Q: How can an antibody grip a sheet where greasy and aromatic side chains lie among charged and polar ones? That is the problem posed by DNA-binding protein 7D of Sulfolobus acidocaldarius.

Target: MRGSHHHHHHGSVKVKFLLNGEEKEVDTSKIRDVSRQGKNVKFLYNDNGKYGAGNVDEKDAPKELLDMLARAEREKKLN

Starting antibody Fv: VH: DVQLQESGPSLVKPSQTLSLTCSVTGDSITNSYWSWIRKFPGNRLEYMGYVNFAGRAYYNPSLKSRISITRDTSKNQYYLDLNSVTTEDTATYYCANIVKPYWGQGTLVTVSA VL: DIVLTQSPATLSVTPGNSVSLSCRASQSVGKGLHWYQQKSHESPRLLIKYNNQRVSGIPSRFSGSGSGTDFTLSINSVETEDFGMYFCQQNYGNNPTFGGGTKLEIK

This is the structural model for those sequences.
Amino acid sequence: MRGSHHHHHHGSVKVKFLLNGEEKEVDTSKIRDVSRQGKNVKFLYNDNGKYGAGNVDEKDAPKELLDMLARAEREKKLN
Amino acid sequence: DVQLQESGPSLVKPSQTLSLTCSVTGDSITNSYWSWIRKFPGNRLEYMGYVNFAGRAYYNPSLKSRISITRDTSKNQYYLDLNSVTTEDTATYYCANIVKPYWGQGTLVTVSA
Amino acid sequence: DIVLTQSPATLSVTPGNSVSLSCRASQSVGKGLHWYQQKSHESPRLLIKYNNQRVSGIPSRFSGSGSGTDFTLSINSVETEDFGMYFCQQNYGNNPTFGGGTKLEIK
Repeated sequence: MRGSHHHHHHGSVKVKFLLNGEEKEVDTSKIRDVSRQGKNVKFLYNDNGKYGAGNVDEKDAPKELLDMLARAEREKKLN
Repeated sequence: DVQLQESGPSLVKPSQTLSLTCSVTGDSITNSYWSWIRKFPGNRLEYMGYVNFAGRAYYNPSLKSRISITRDTSKNQYYLDLNSVTTEDTATYYCANIVKPYWGQGTLVTVSA
Repeated sequence: DIVLTQSPATLSVTPGNSVSLSCRASQSVGKGLHWYQQKSHESPRLLIKYNNQRVSGIPSRFSGSGSGTDFTLSINSVETEDFGMYFCQQNYGNNPTFGGGTKLEIK
């Protein structure tokens, strides 16, 4: 990244969401799956061995999460 | 309270498909992440995979060519299909939830000629 | 895959005494180490999650400790209902794995 060419830290952005009324953040690198439910983007995360489920409104989802969703939707016929 | 109950055959012949059902009560399967885990003779446990709230499945790589996990939301059930079984697939099969500590009672499946 | 090695394979104890069960991981599992109890003819029951967090409803005589690769389940003043199998399980990696178990039996 910073060596031969440059760049910022790729591949991870924080996703902010509510869990039981409490604000939480999860790095996108910790997200194991993502799917759409209506206008929401729902995801399973594994934060250093702690599984949890997150949910954000699509309009509030960071681009990295939406890119993950798009990839997952392209791959759904594998199931 | 959430309850999971496995059902299906107790005996399957080699080369056939092992098919099991998990019936879930007390919660909708569209609200969480539902898995299959098996316990071999000798007490070794193996995580097999899960299906998410939207019906998308994720598998243990060691089983990926043989396993399918699907669901029927109208029946609030999810399913395991394991193709081309051998005697090494003899185990007690459990349905379980990934996020919450919900487990079924388990069902023994013997693979024998 | 992350290998979990439990020791001893069998542990004999007189009710009222205390025991420690070991689980060692082949690589660090962060906070992703969990402990299950399984009695004969029952499903696994989660006792300790995330290394050291006792699940609601689990008696206080059960506790978990350790981090990184070395973990311990402690049972203070073992009761007759505690006999059975104990498994550790990790969720740190992409593929969850279980230890081979420790059988806790009456001495």

A: It has to cover the nonpolar patches while satisfying the polar groups around them. All structures and binding effects here are computed predictions, not measurements. Numbering is sequential along each chain, and heavy and light residues belong to the antibody. Each candidate is compared with the parent sequence, the best design so far.

Q: Would you expect heavy Arg56Tyr with light Asn94Gln to loosen the hold on the target?

A: No, the predicted hold is about the same. Arg56, in CDR-H2, hydrogen-bonds to the backbone of target Ala72, whereas tyrosine rests against target Lys76. In CDR-L3, Gln94 gives up asparagine's hydrogen bond to target Arg32. Neither bond seems essential, and the parent stays.

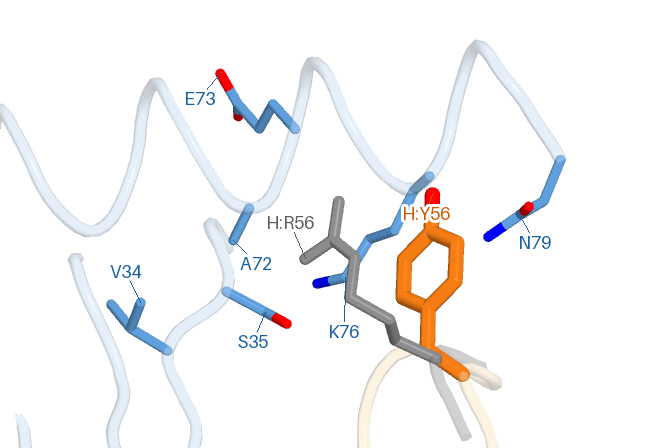
Heavy Arg56Tyr near target Ala72 and Lys76, with the old side chain gray, the new one orange and target residues blue. Throughout, dashed lines are the polar contacts of just the one model drawn; the text counts only contacts that most of the models share.

Q: Would heavy Thr30Ser with light Asn94Leu bind any differently from the parent?

A: Essentially no differently, by prediction. Either heavy residue 30, in CDR-H1, only grazes target Gln37 and Lys42. Leu94 replaces the hydrogen bond to target Arg32 with packing, perhaps an even trade, while heavy Arg56 loses its backbone bond. Neither mutation is kept.

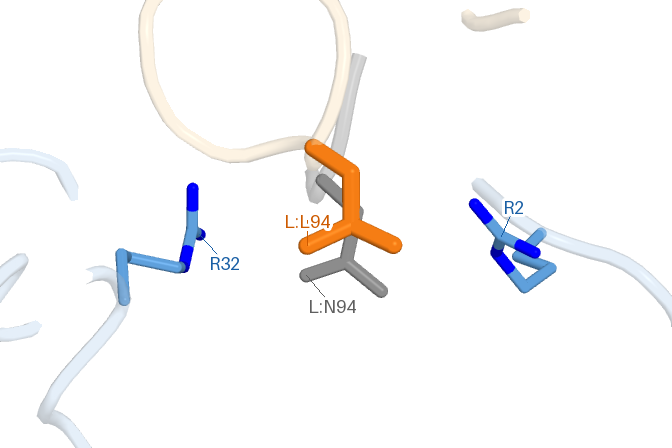
Light Asn94Leu beside target Arg32.

Q: What's the binding outcome of light Gly32Leu?

A: A large predicted reduction, so it is dropped. This CDR-L1 glycine makes a backbone-to-backbone hydrogen bond with target Asn48, and with leucine no reliable complex emerges. Such a close approach may leave little room for a side chain.

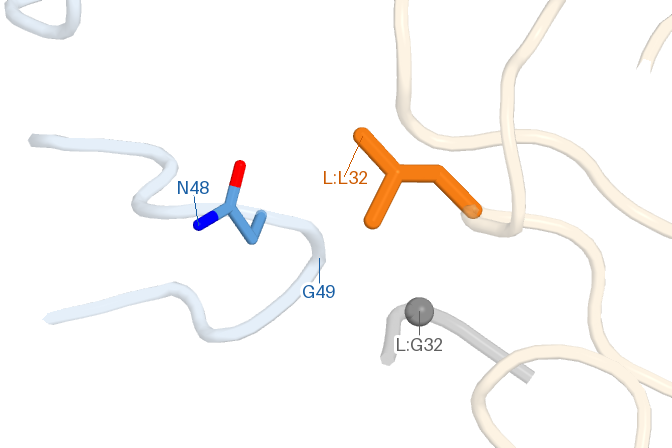
Light Gly32Leu with target Asn48 and Gly49.

Q: True or false: heavy Tyr58Pro would cost some binding.

A: False; predicted binding is retained. This CDR-H2 tyrosine lies against target Asp33, which proline hardly reaches, and heavy Asn52 and Phe53 lose contact with target Ser35. The contacts don't explain the tolerance. The parent stays.

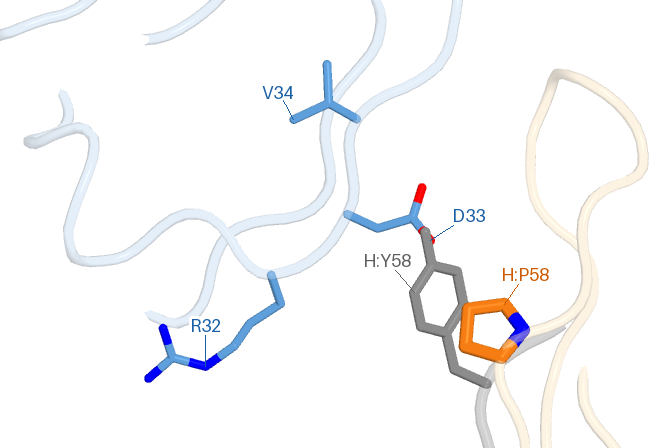
Heavy Tyr58Pro near target Arg32 and Asp33.

Q: Does heavy Tyr58Trp with heavy Ile98Phe enhance binding?

A: Yes, it enhances predicted binding, and this becomes the parent. Trp58 leaves target Asp33 to cover Arg32, Leu78 and Asn79. In CDR-H3, Phe98 keeps isoleucine's contact with target Tyr51 and adds Leu44. Light Tyr92 also gains a backbone hydrogen bond to target Asn46. Larger rings plausibly bury more surface, but neither mutation can be credited alone.

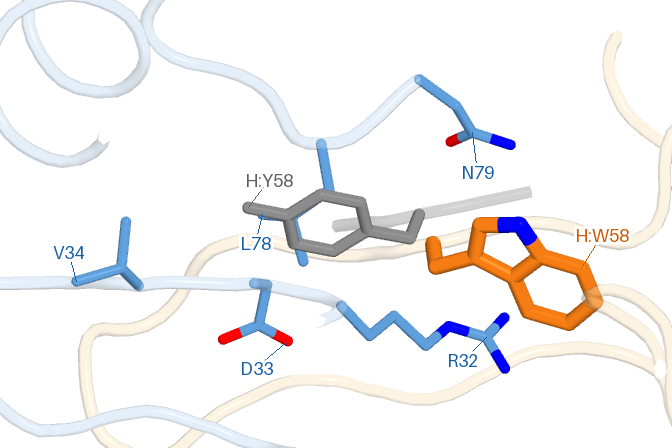
Heavy Tyr58Trp with target Arg32, Leu78 and Asn79.

Q: Would you expect heavy Arg56Lys to loosen the hold?

A: Yes, it is predicted to loosen, so arginine stays. Lysine keeps the charge but loses the bond to target Ala72 and the packing on Leu78, while heavy Tyr50 loses its hydrogen bond to target Asp33. Since tyrosine was tolerated in an earlier pair, a broad, flat group may matter more than charge.

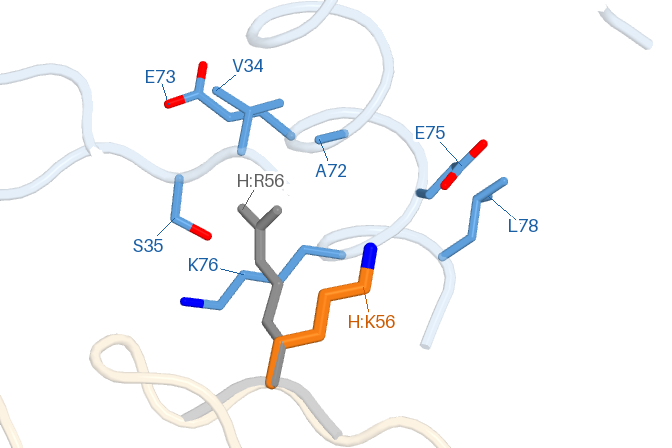
Heavy Arg56Lys near target Ala72 and Leu78.

Q: Would light Gln53Glu bind any differently?

A: Yes, more strongly in the prediction, and it is carried forward. This CDR-L2 glutamine has no stable partner, whereas glutamate forms a salt bridge with target Lys50, the likely benefit. Light Lys31 also settles against that lysine, and heavy Tyr50 against target Asp33, though heavy Tyr33 loses its bond to the target's Leu44 backbone.

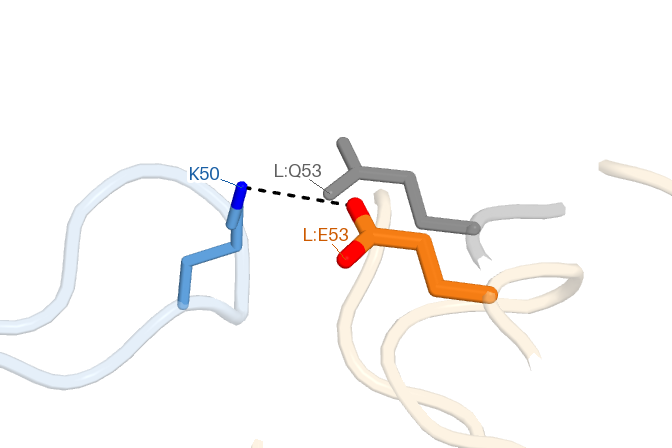
Light Gln53Glu beside target Lys50.

Q: What's the binding outcome of heavy Tyr33Trp?

A: A predicted improvement, giving a new parent. In CDR-H1, the tyrosine now rests only on target Leu44. Tryptophan spans target Phe43, Leu44 and Ala53 and hydrogen-bonds to Asp33. Indole, a broad ring with an NH donor, seems well suited to a greasy patch bordered by an acid.

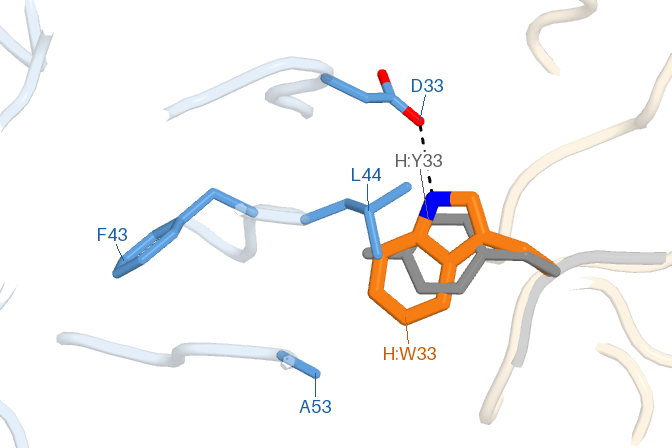
Heavy Tyr33Trp with target Asp33, Phe43, Leu44 and Ala53.

Q: True or false: heavy Trp33Leu would cost some binding.

A: True, much of the predicted binding is lost, so tryptophan stays. Leucine retains only target Leu44 and cannot hydrogen-bond to Asp33. The antibody shifts: heavy Phe53 moves from target Gln37 onto Phe43 and Leu44, and heavy Arg56 pairs with target Glu75, evidently without compensating.

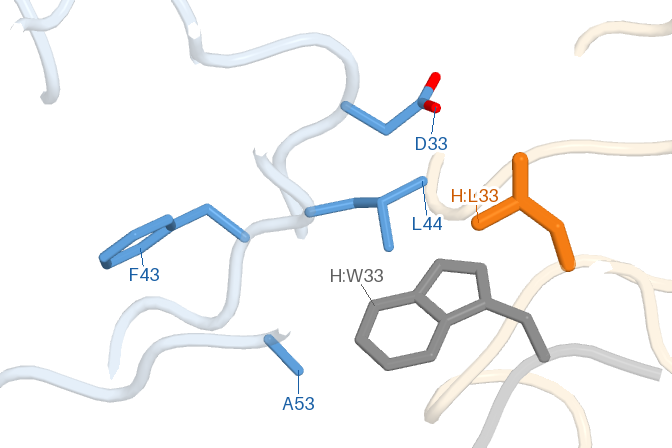
Heavy Trp33Leu with target Asp33, Phe43 and Leu44.

Q: Does light Gly30Thr enhance binding?

A: No, predicted binding is essentially unaltered, and the parent stays. Either residue, in CDR-L1, merely brushes target Asn48. Light Asn91 gains packing on target Gly49, but light Lys31 loses its contacts and the Glu53 salt bridge disappears, which cautions against crediting that bridge too heavily.

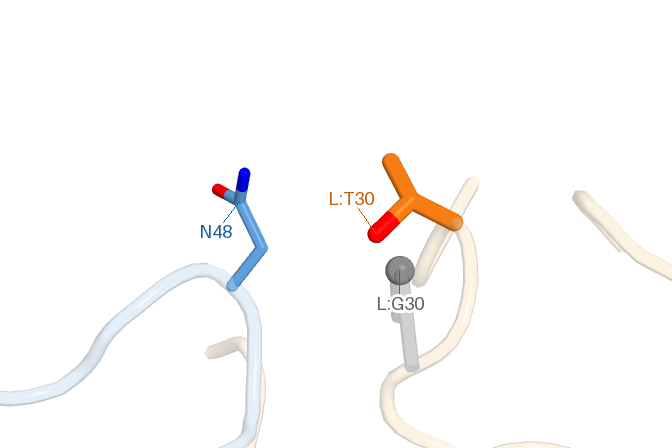
Light Gly30Thr near target Asn48.

Q: Would you expect heavy Phe53Gln with light Gly93Pro to loosen the hold?

A: Yes, the predicted hold loosens sharply, with no credible docking arrangement, and both are discarded. Phe53, in CDR-H2, lies across target Ser35, Gln37 and Lys42, while Gly93, in CDR-L3, skims target Arg32, Asn46 and Tyr51. Losing the ring, stiffening the loop, or both could be responsible.

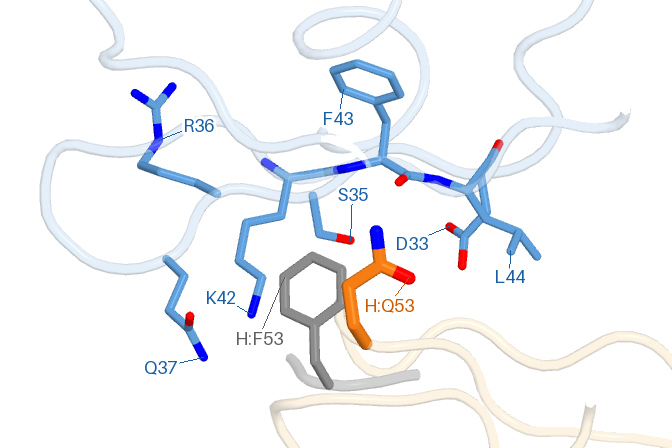
Heavy Phe53Gln, laid onto the parent's pose, near target Ser35, Gln37 and Lys42.

Q: Would light Gly32Tyr bind any differently?

A: Yes, far more weakly by prediction, so glycine stays. Tyrosine presses on target Asn48 and Gly49, which glycine now only grazes. However, light Lys31 loses its backbone bond to Asn48, and both it and light Glu53 let go of target Lys50. As with leucine, bulk probably spoils the loops' close fit.

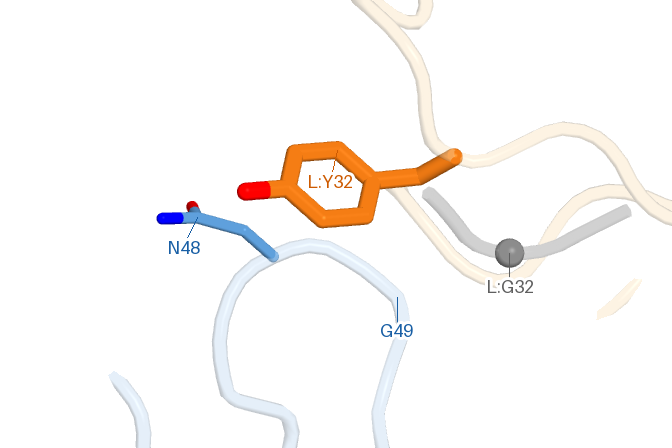
Light Gly32Tyr with target Asn48 and Gly49.

Q: What's the binding outcome of heavy Trp33Val?

A: A large predicted reduction, and it is not kept. Valine scarcely reaches target Asp33 and Leu44, giving up tryptophan's hydrogen bond and broad packing. The antibody shifts much as with leucine, and heavy Tyr50 and Asn52 lose hydrogen bonds to target Arg32 and Ser35, respectively. Greasiness alone seems insufficient.

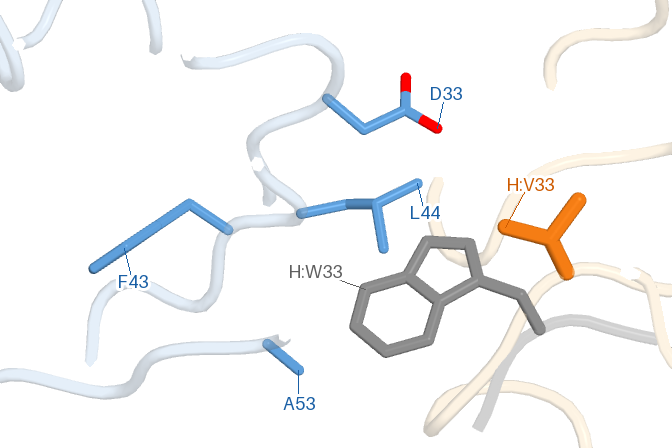
Heavy Trp33Val with target Asp33, Phe43 and Leu44.

Q: True or false: heavy Tyr50Gly would cost some binding.

A: True, predicted binding falls steeply and no dependable complex forms, so tyrosine stays. This CDR-H2 residue both packs against and hydrogen-bonds to target Arg32. Glycine offers no side chain for either job, and may also unsettle the loop.

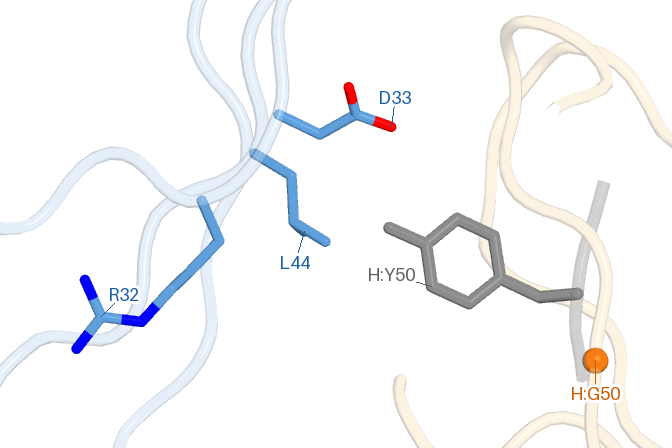
Heavy Tyr50Gly near target Arg32, Asp33 and Leu44.

Q: Does light Lys31Asp with light Asn91Phe enhance binding?

A: No, it greatly reduces predicted binding, and both are dropped. Asp31, in CDR-L1, loses lysine's backbone bond to target Asn48 and its packing on Lys50. Phe91, in CDR-L3, keeps asparagine's backbone bond to target Asn46 and its contact with Tyr51. The visible losses are at position 31, but neither mutation is tested alone.

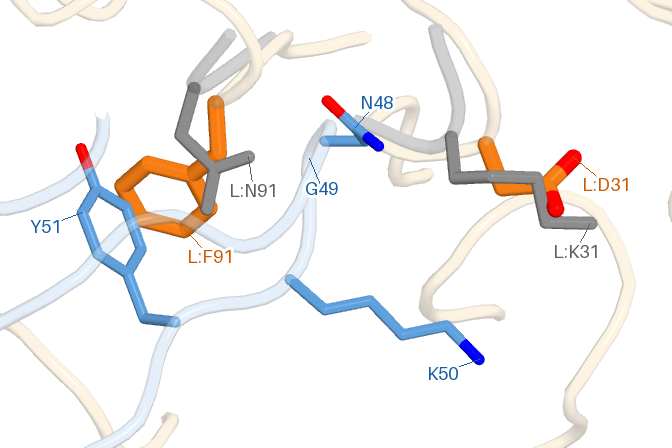
Light Lys31Asp and Asn91Phe with target Asn48, Lys50 and Tyr51.

Q: Which design is best overall?

A: The one carrying heavy Tyr33Trp, Tyr58Trp and Ile98Phe with light Gln53Glu. It is predicted to bind far better than the start, with moderate confidence in the interface.

Final sequence: VH: DVQLQESGPSLVKPSQTLSLTCSVTGDSITNSWWSWIRKFPGNRLEYMGYVNFAGRAWYNPSLKSRISITRDTSKNQYYLDLNSVTTEDTATYYCANFVKPYWGQGTLVTVSA VL: DIVLTQSPATLSVTPGNSVSLSCRASQSVGKGLHWYQQKSHESPRLLIKYNNERVSGIPSRFSGSGSGTDFTLSINSVETEDFGMYFCQQNYGNNPTFGGGTKLEIK

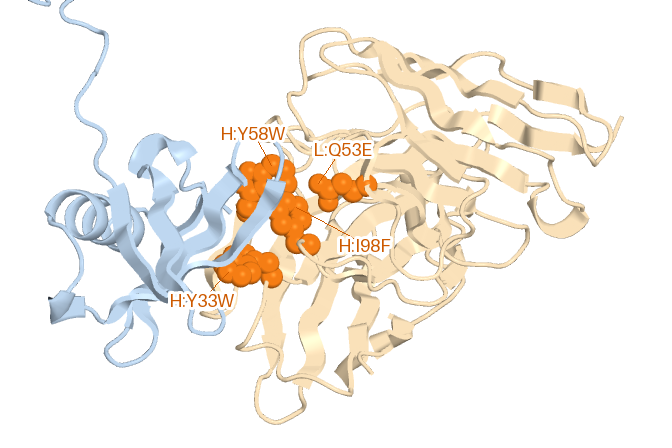
The final complex, with the target pale blue, the antibody pale orange and side chains that differ from the start as orange spheres.

Q: What does this target want from a binder?

A: The predictions favor aromatic coverage of its sheet, with polar partners around the edge. Heavy Trp33 covers target Phe43, Leu44 and Ala53 while bonding to Asp33. Heavy Tyr50 engages target Arg32, Asn52 bonds to Asp33 and Ser35, and Phe53 lies over Gln37 and Lys42. Heavy Phe98, on target Leu44 and Tyr51, is favored together with Trp58, although the latter shows no firm contact in the final model.

On the light chain, they favor glutamate at 53 facing target Lys50, glycine at 32, and a close backbone fit of residues 31, 91 and 92 against target Asn46 and Asn48. Light 30 and 94 appear more forgiving.

They disfavor smaller aliphatic residues at heavy 33, glycine at heavy 50, lysine at heavy 56 and bulk at light 32. Heavy Phe53Gln with light Gly93Pro, and light Lys31Asp with Asn91Phe, are disfavored as pairs.